Side-chain chemistry of a minibinder against an Hsp90 activator homologue

A site that mixes aromatic rings with acidic loops poses two problems at once: a binder must cover nonpolar surface while leaving nearby charges access to water or polar partners. The target here was the Activator of Hsp90 ATPase homologue 1/2-like C-terminal domain-containing protein from Actinomycetes, and the binder was a helical protein of 91 residues. All structures and effects on binding came from computational prediction, not from experiments.

Target sequence: MDNDVTRLELRREYPDPIEDVWSALTESDRTARWIGPWTGEAGVGNTIMLTMTAEEGSEPGPAVIRECDPPKRLVMDLGVTDQPAWRVELTLTERGEGTVLDFVHLLPKTDWDTSDILKGWHFYLDRLGASLVGEPVPEWDTYTPPSLEA

Starting binder sequence: MEEEFERIIRELIEIFERVREILERSKRRGLKVGELLEVYYNKFRGAYLMERLEELLARAPGNEYLRRRYEEILERYRRFAREVDEFVRSR

Folding the sequences together gives this model.
């Protein structure tokens, strides 16, 4: 039991096939459409640099790839390897012709209200959904996150 | 040891400056998602790095140079931590 971490869980269903969703999560020209481009060598153990370009003034931030099992699982540690990880886990499952995404963010145990972090991930996952179908992505100033828990 | 200690101090200073820049933006406009994630991440990273400095200092008892460097960075860390806590509580 991980008593020393906080676990944030989000879920989405996309009508797109699992391979299309996987490409949107992992190819830099695709991630650029909803969260931002990345550079570096892909591969478990490697560090990539992600720039969240939906955010004016953002700078590249490191992410270390911990697991990569196409087309179904990607785990990354945000930041460097010598600390308790801010870990993001993405798991894709086929459902009919579409795809379920289970998104988990693990961070150190905190007294902080993490609702802003949750709103941020809801925002980006809805931008992912719009990008998959070629629709305009949500903009922060008018975005309202889902009120329902999955 | 001294090389690792100073490397950690350099990273802490970068964290303090980056977060201060973000918090200054928050006085003029609402922050975007990535900016919020950076503040939250760097709060935890900063605390972790301070613990690493304490571990290194404990392995060098009597080293007055390292102790003074630690006290200097601790003062800055305390200001950083207060500013982040105030920002988070205002949300």
């Amino acid at each position: 039991m991980d008593n020393d971490v906080t676990r944030l869980e989000l879920r989405r269903e996309y009508p797109d096939p699992i391979e299309d969703v996987w490409s949107a999560l992992t190819e830099s020209d695709r991630t650029a459409r909803w969260i931002g481009p990345w550079t570096g060598e892909a591969g478990v153990g490697n560090t990539i640099m992600l720039t969240m370009t939906a955010e004016e003034g953002s700078e590249p931030g490191p992410a270390v790839i911990r697991e990569c099992d196409p087309p179904k699982r990607l785990v990354m540690d945000l930041g460097v390897t010598d600390q308790p990880a801010w870990r993001v886990e993405l798991t894709l499952t086929e459902r009919g012709e579409g795809t379920v995404l289970d998104f988990v963010h693990l961070l150190p145990k905190t007294d902080w209200d993490t609702s802003d972090i949750l709103k941020g991930w809801h925002f980006y996952l809805d931008r992912l959904g719009a990008s998959l179908v070629g629709e305009p992505v949500p903009e922060w100033d008018t975005y309202t996150p889902p009120s329902l828990e999955a | 040891m001294e090389e690792e200690f100073e490397r950690i101090i350099r990273e802490l200073i970068e964290i303090f400056e980056r977060v201060r820049e973000i918090l200054e933006r928050s006085k003029r406009r609402g922050l975007k998602v990535g900016e919020l994630l950076e503040v939250y991440y760097n709060k935890f990273r900063g605390a972790y790095l301070m613990e690493r400095l304490e571990e290194l200092l404990a392995r060098a008892p009597g080293n007055e140079y390292l102790r003074r460097r630690y006290e200097e960075i601790l003062e800055r860390y305390r200001r950083f931590a207060r500013e982040v806590d105030e920002f988070v509580r205002s949300r």

Each candidate was made by mutating the best design so far, initially the starting binder. The first carried F44Y, in binder helix 2, where phenylalanine lay against target W86, P108 and T110. Predicted affinity was essentially unchanged. Tyrosine kept target P108 and exchanged the other partners for Q83, apparently an even trade.

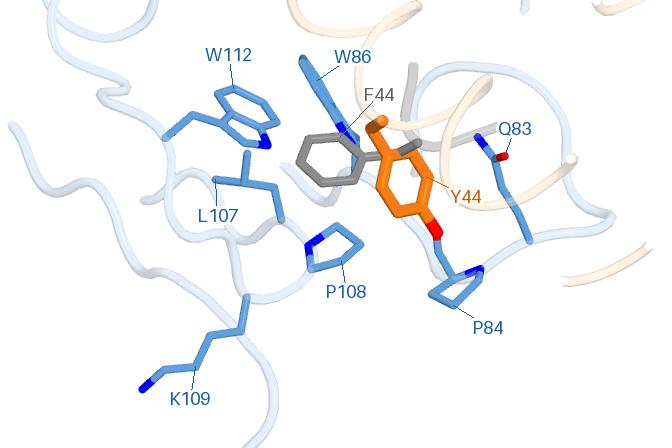
F44Y near target Q83, W86 and P108, with the old side chain gray, the new one orange and target residues blue. Throughout, dashed lines are the polar contacts of just the one model drawn; some don't hold up in repeat predictions, and the text doesn't count them.

The next candidate combined R25Q, G34N and Y48S. Binder R25, in helix 1, grazed target E56 and G57; in helix 2, the G34 backbone hydrogen-bonded to target E55, and Y48 touched target Q83. Predicted affinity stayed about level. Asparagine retained the bond and reached target M52, while the other two new residues had no stable partners.

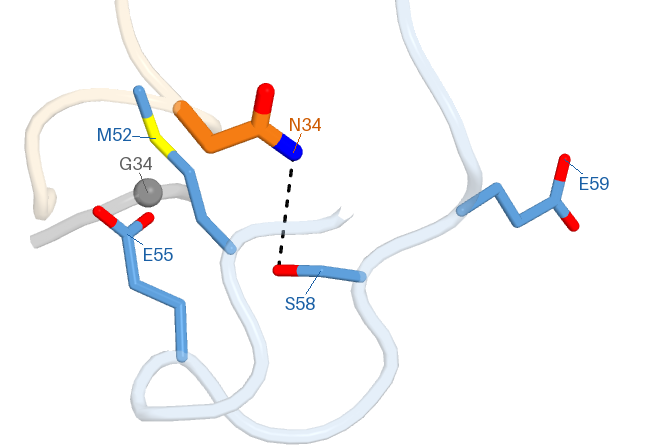
G34N beside target M52, E55 and E59.

K32R replaced a binder loop lysine resting on target E55. The predicted effect was neutral. Arginine preserved the charge and that contact, and also reached target W140 without evident benefit.

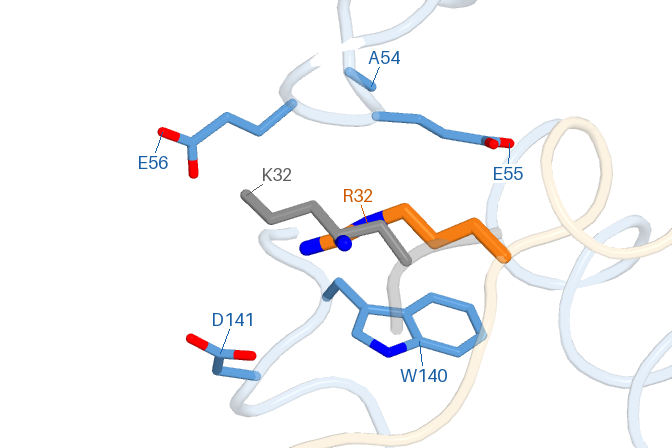
K32R with target E55, E56 and W140.

V33K, G34R and Y48H came together. Binder V33, in helix 2, lay against target G120, Y124 and W140, the backbones of V33 and G34 bonded to target E55, and Y48 met target Q83. Predicted affinity fell, and the binder could not be placed reliably. Forcing a charged lysine into a largely nonpolar spot was a plausible cause, although no mutation was isolated.

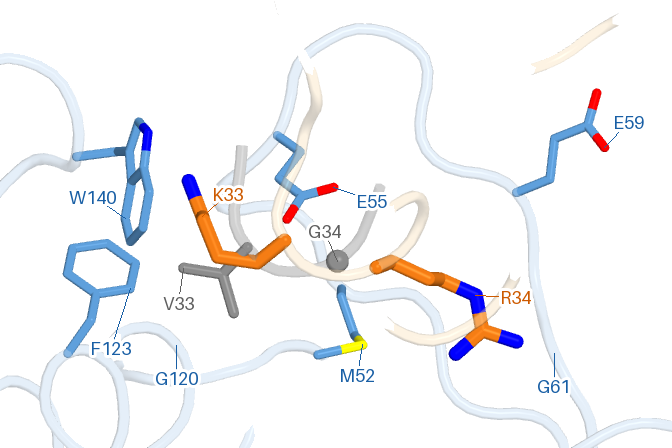
V33K and G34R near target M52, E55, G120 and W140.

R45Y removed a helix 2 arginine that touched target V80 and formed a salt bridge with target D82. Predicted affinity hardly moved. Tyrosine settled against target T81 instead, suggesting that the salt bridge was dispensable.

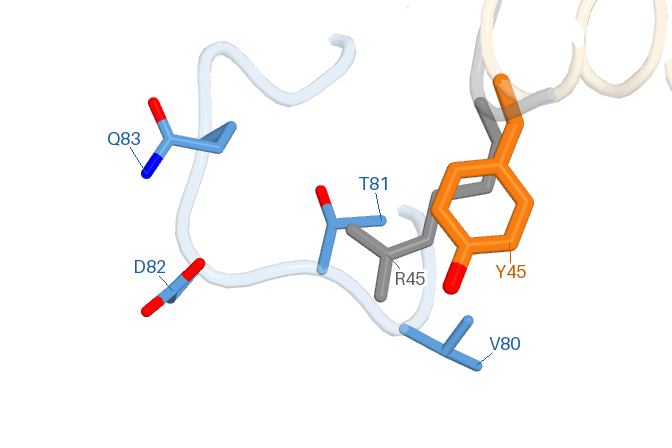
R45Y alongside target V80, T81 and D82.

Another candidate carried R7L, Y40S and Y48V. Binder R7, in helix 1, had no stable target contact, and Y48 touched target Q83. Binder Y40, in helix 2, met target W86, W112 and I117 and hydrogen-bonded to the D113 backbone. Predicted affinity remained similar. Of the new residues, only serine held a contact, with target W112. The binder shifted, and new hydrogen bonds from its R18, R25 and R29 may have offset the missing rings.

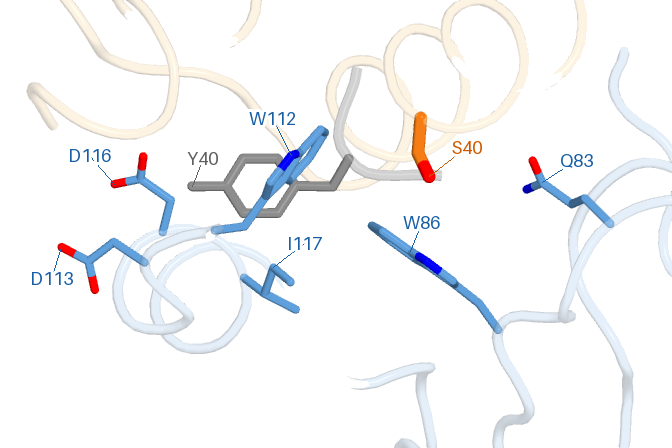
Y40S among target W86, W112, D113 and I117.

K32R was then combined with Y41F and K43F in helix 2. The original residues touched, respectively, target E55; target G79, Q83 and W86; and target W112. There was no appreciable change in predicted affinity. Binder R32 gained a salt bridge with target E56, F41 lost target Q83, and F43 stayed on target W112, so gains and losses may have cancelled.

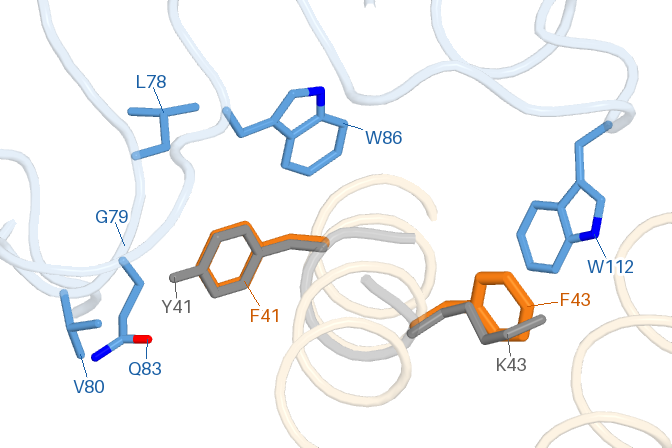
Y41F and K43F with target G79, Q83, W86 and W112.

R25T, G34K and R91N altered the arginine skimming target E56 and G57, the glycine bonded to target E55, and the terminal arginine paired with target D116. Predicted affinity held steady. Lysine kept the backbone bond, touched target M52 and bonded to the target E59 backbone, perhaps compensating for the contacts lost with both arginines.

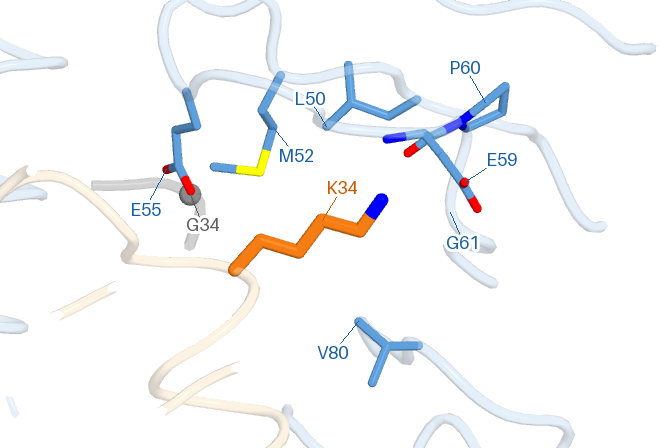
G34K near target M52, E55 and E59.

Y40F removed the hydroxyl from the tyrosine bonded to the target D113 backbone. This candidate was expected to bind about equally well. The bond disappeared, but the ring still met target W86, W112 and I117, implying that the hydroxyl contributed little.

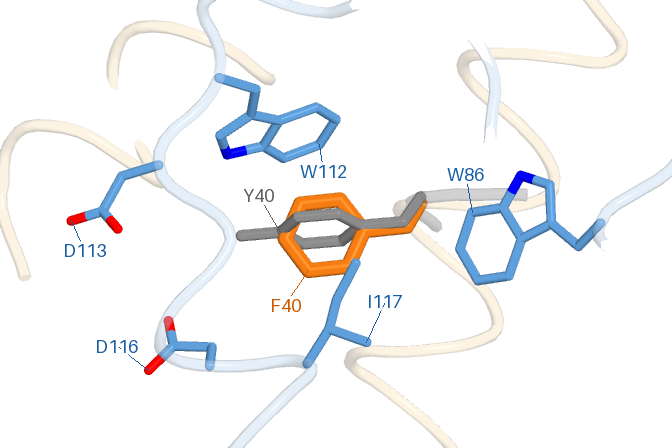
Y40F beside target W86, W112, D113 and I117.

K32V put a short, uncharged side chain in place of the loop lysine on target E55. Predicted affinity was comparable. Valine still touched that glutamate; binder V33 lost its bond to it, and binder R18 paired with target E59. A positive charge at binder position 32 thus seemed optional.

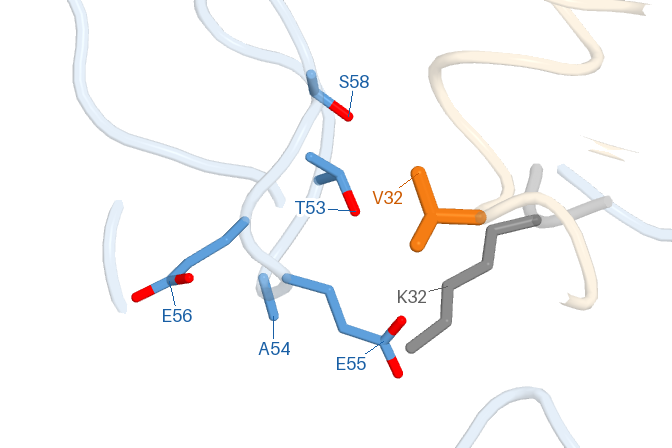
K32V next to target A54, E55 and E56.

K32R, G34H and Y40M changed two residues contacting target E55 and the tyrosine lying on target W86, W112 and I117. Predicted affinity was lower, leaving the starting binder as the best design so far. No reliable binding geometry emerged, so contacts could not explain the loss.

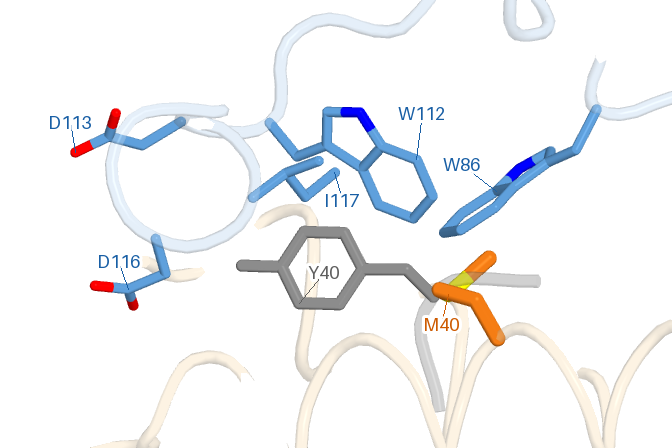
Y40M with target W86, W112 and I117.

V88M lengthened a helix 3 side chain that touched target W112. Predicted affinity increased, and the mutation was carried forward. Methionine stayed on the tryptophan, and its backbone hydrogen-bonded to that of target D113. Binder L36, L37 and R29 gained contacts with target I117, L78 and W140, respectively. The longer, flexible side chain may have allowed closer seating across the interface.

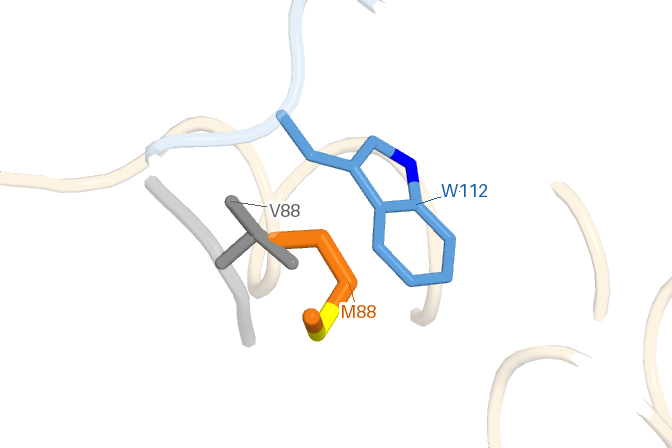
V88M beside target W112.

On this background, K43F replaced the lysine lying against target W112. The predicted effect was negligible, and the mutation was not kept. Phenylalanine held that contact as the binder shifted, its L37 and Y40 gaining target I117 while its V33 lost target W121 and its R29 lost target W140. These changes may have balanced.

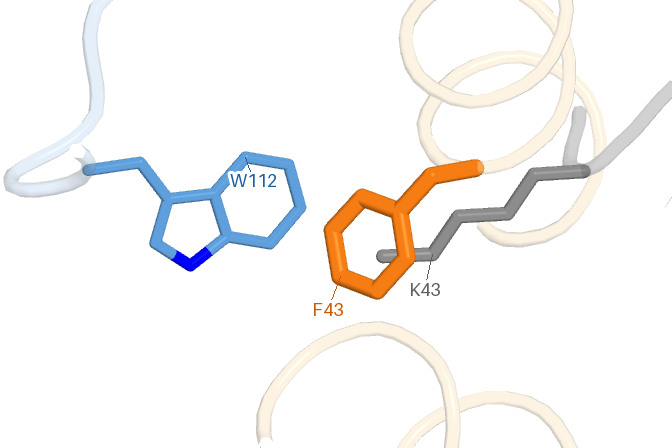
K43F beside target W112.

Y40M was next tried alone, replacing a tyrosine that now touched target W86, P108 and W112. This candidate was expected to be a weaker binder and was set aside. Methionine retained only target W86. Losing target W112, which serine and phenylalanine had both kept, may have mattered.

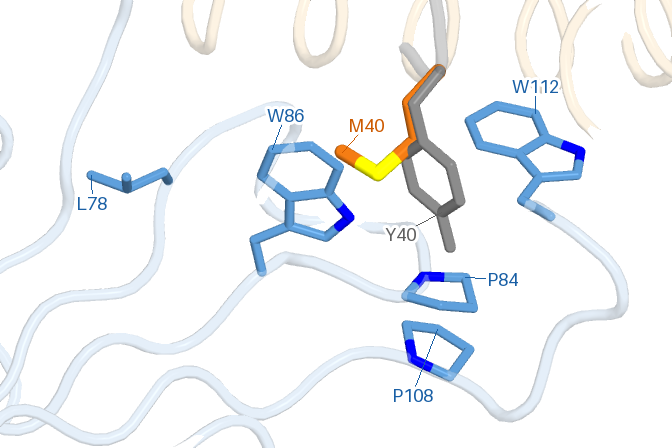
Y40M near target W86, P108 and W112.

V33F, Y40M and Y48H were introduced together. Binder V33 now touched target M52, G120, W121 and Y124, Y40 met target W86, P108 and W112, and Y48 lacked a stable partner. Predicted affinity rose sharply, and all three mutations were retained. In a shifted pose, binder F33 added target I117 to valine's contacts, M40 reached target W86, W112 and I117, and H48 touched target Q83. The larger side chain at position 33 plausibly filled the nonpolar patch better, and the shift may have accommodated methionine, but credit could not be assigned to one mutation.

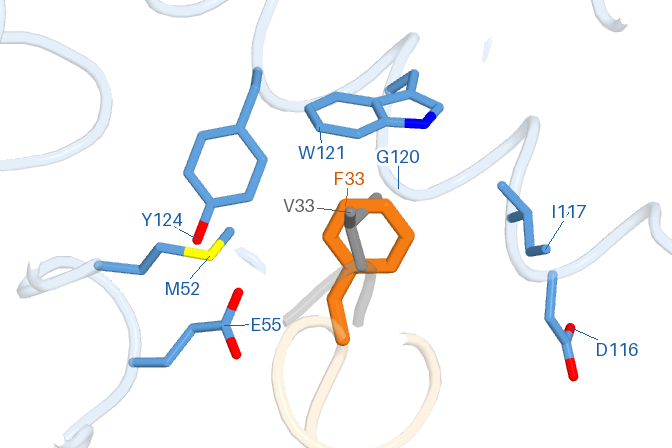
V33F among target M52, I117, G120, W121 and Y124.

K43F was applied to this design, where lysine still rested on target W112. Predicted affinity was higher, and the mutation was kept. Phenylalanine held the same partner, while binder R89 joined it on the tryptophan and formed a salt bridge with target D111; binder F44 lost target T110. Since earlier candidates containing K43F were neutral, the benefit probably depended on the surrounding residues and pose.

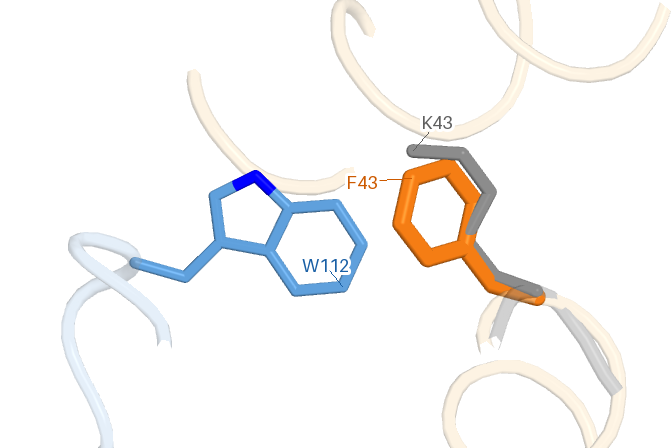
K43F with target W112.

This candidate, carrying V33F, Y40M, K43F, Y48H and V88M, was the best overall, with far higher predicted affinity than the start.

Final binder sequence: MEEEFERIIRELIEIFERVREILERSKRRGLKFGELLEVMYNFFRGAHLMERLEELLARAPGNEYLRRRYEEILERYRRFAREVDEFMRSR

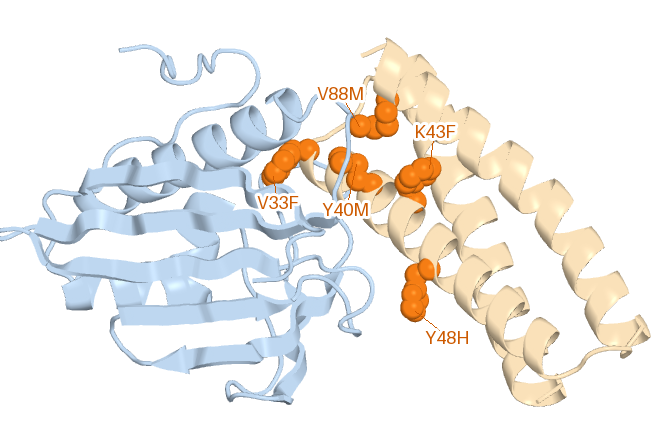
The final complex, with the target pale blue, the binder pale orange and side chains that differ from the start as orange spheres.

The predictions favored a largely nonpolar face on binder helix 2: F33 against target M52, I117, W121 and Y124, L36 and L37 on target I117, and M40, Y41 and F44 around target W86. They also favored surrounding target W112 with binder M40, F43, V84 and M88. Polar contacts completed the modelled interface, with the backbone of binder positions 33 and 34 bonded to target E55, and binder R89 and R91 paired with target D111 and D116. Binder positions 32, 45 and 48 tolerated varied chemistry. The predictions argued against placing positive charges at both 33 and 34, and against M40 without its accompanying F33 and H48.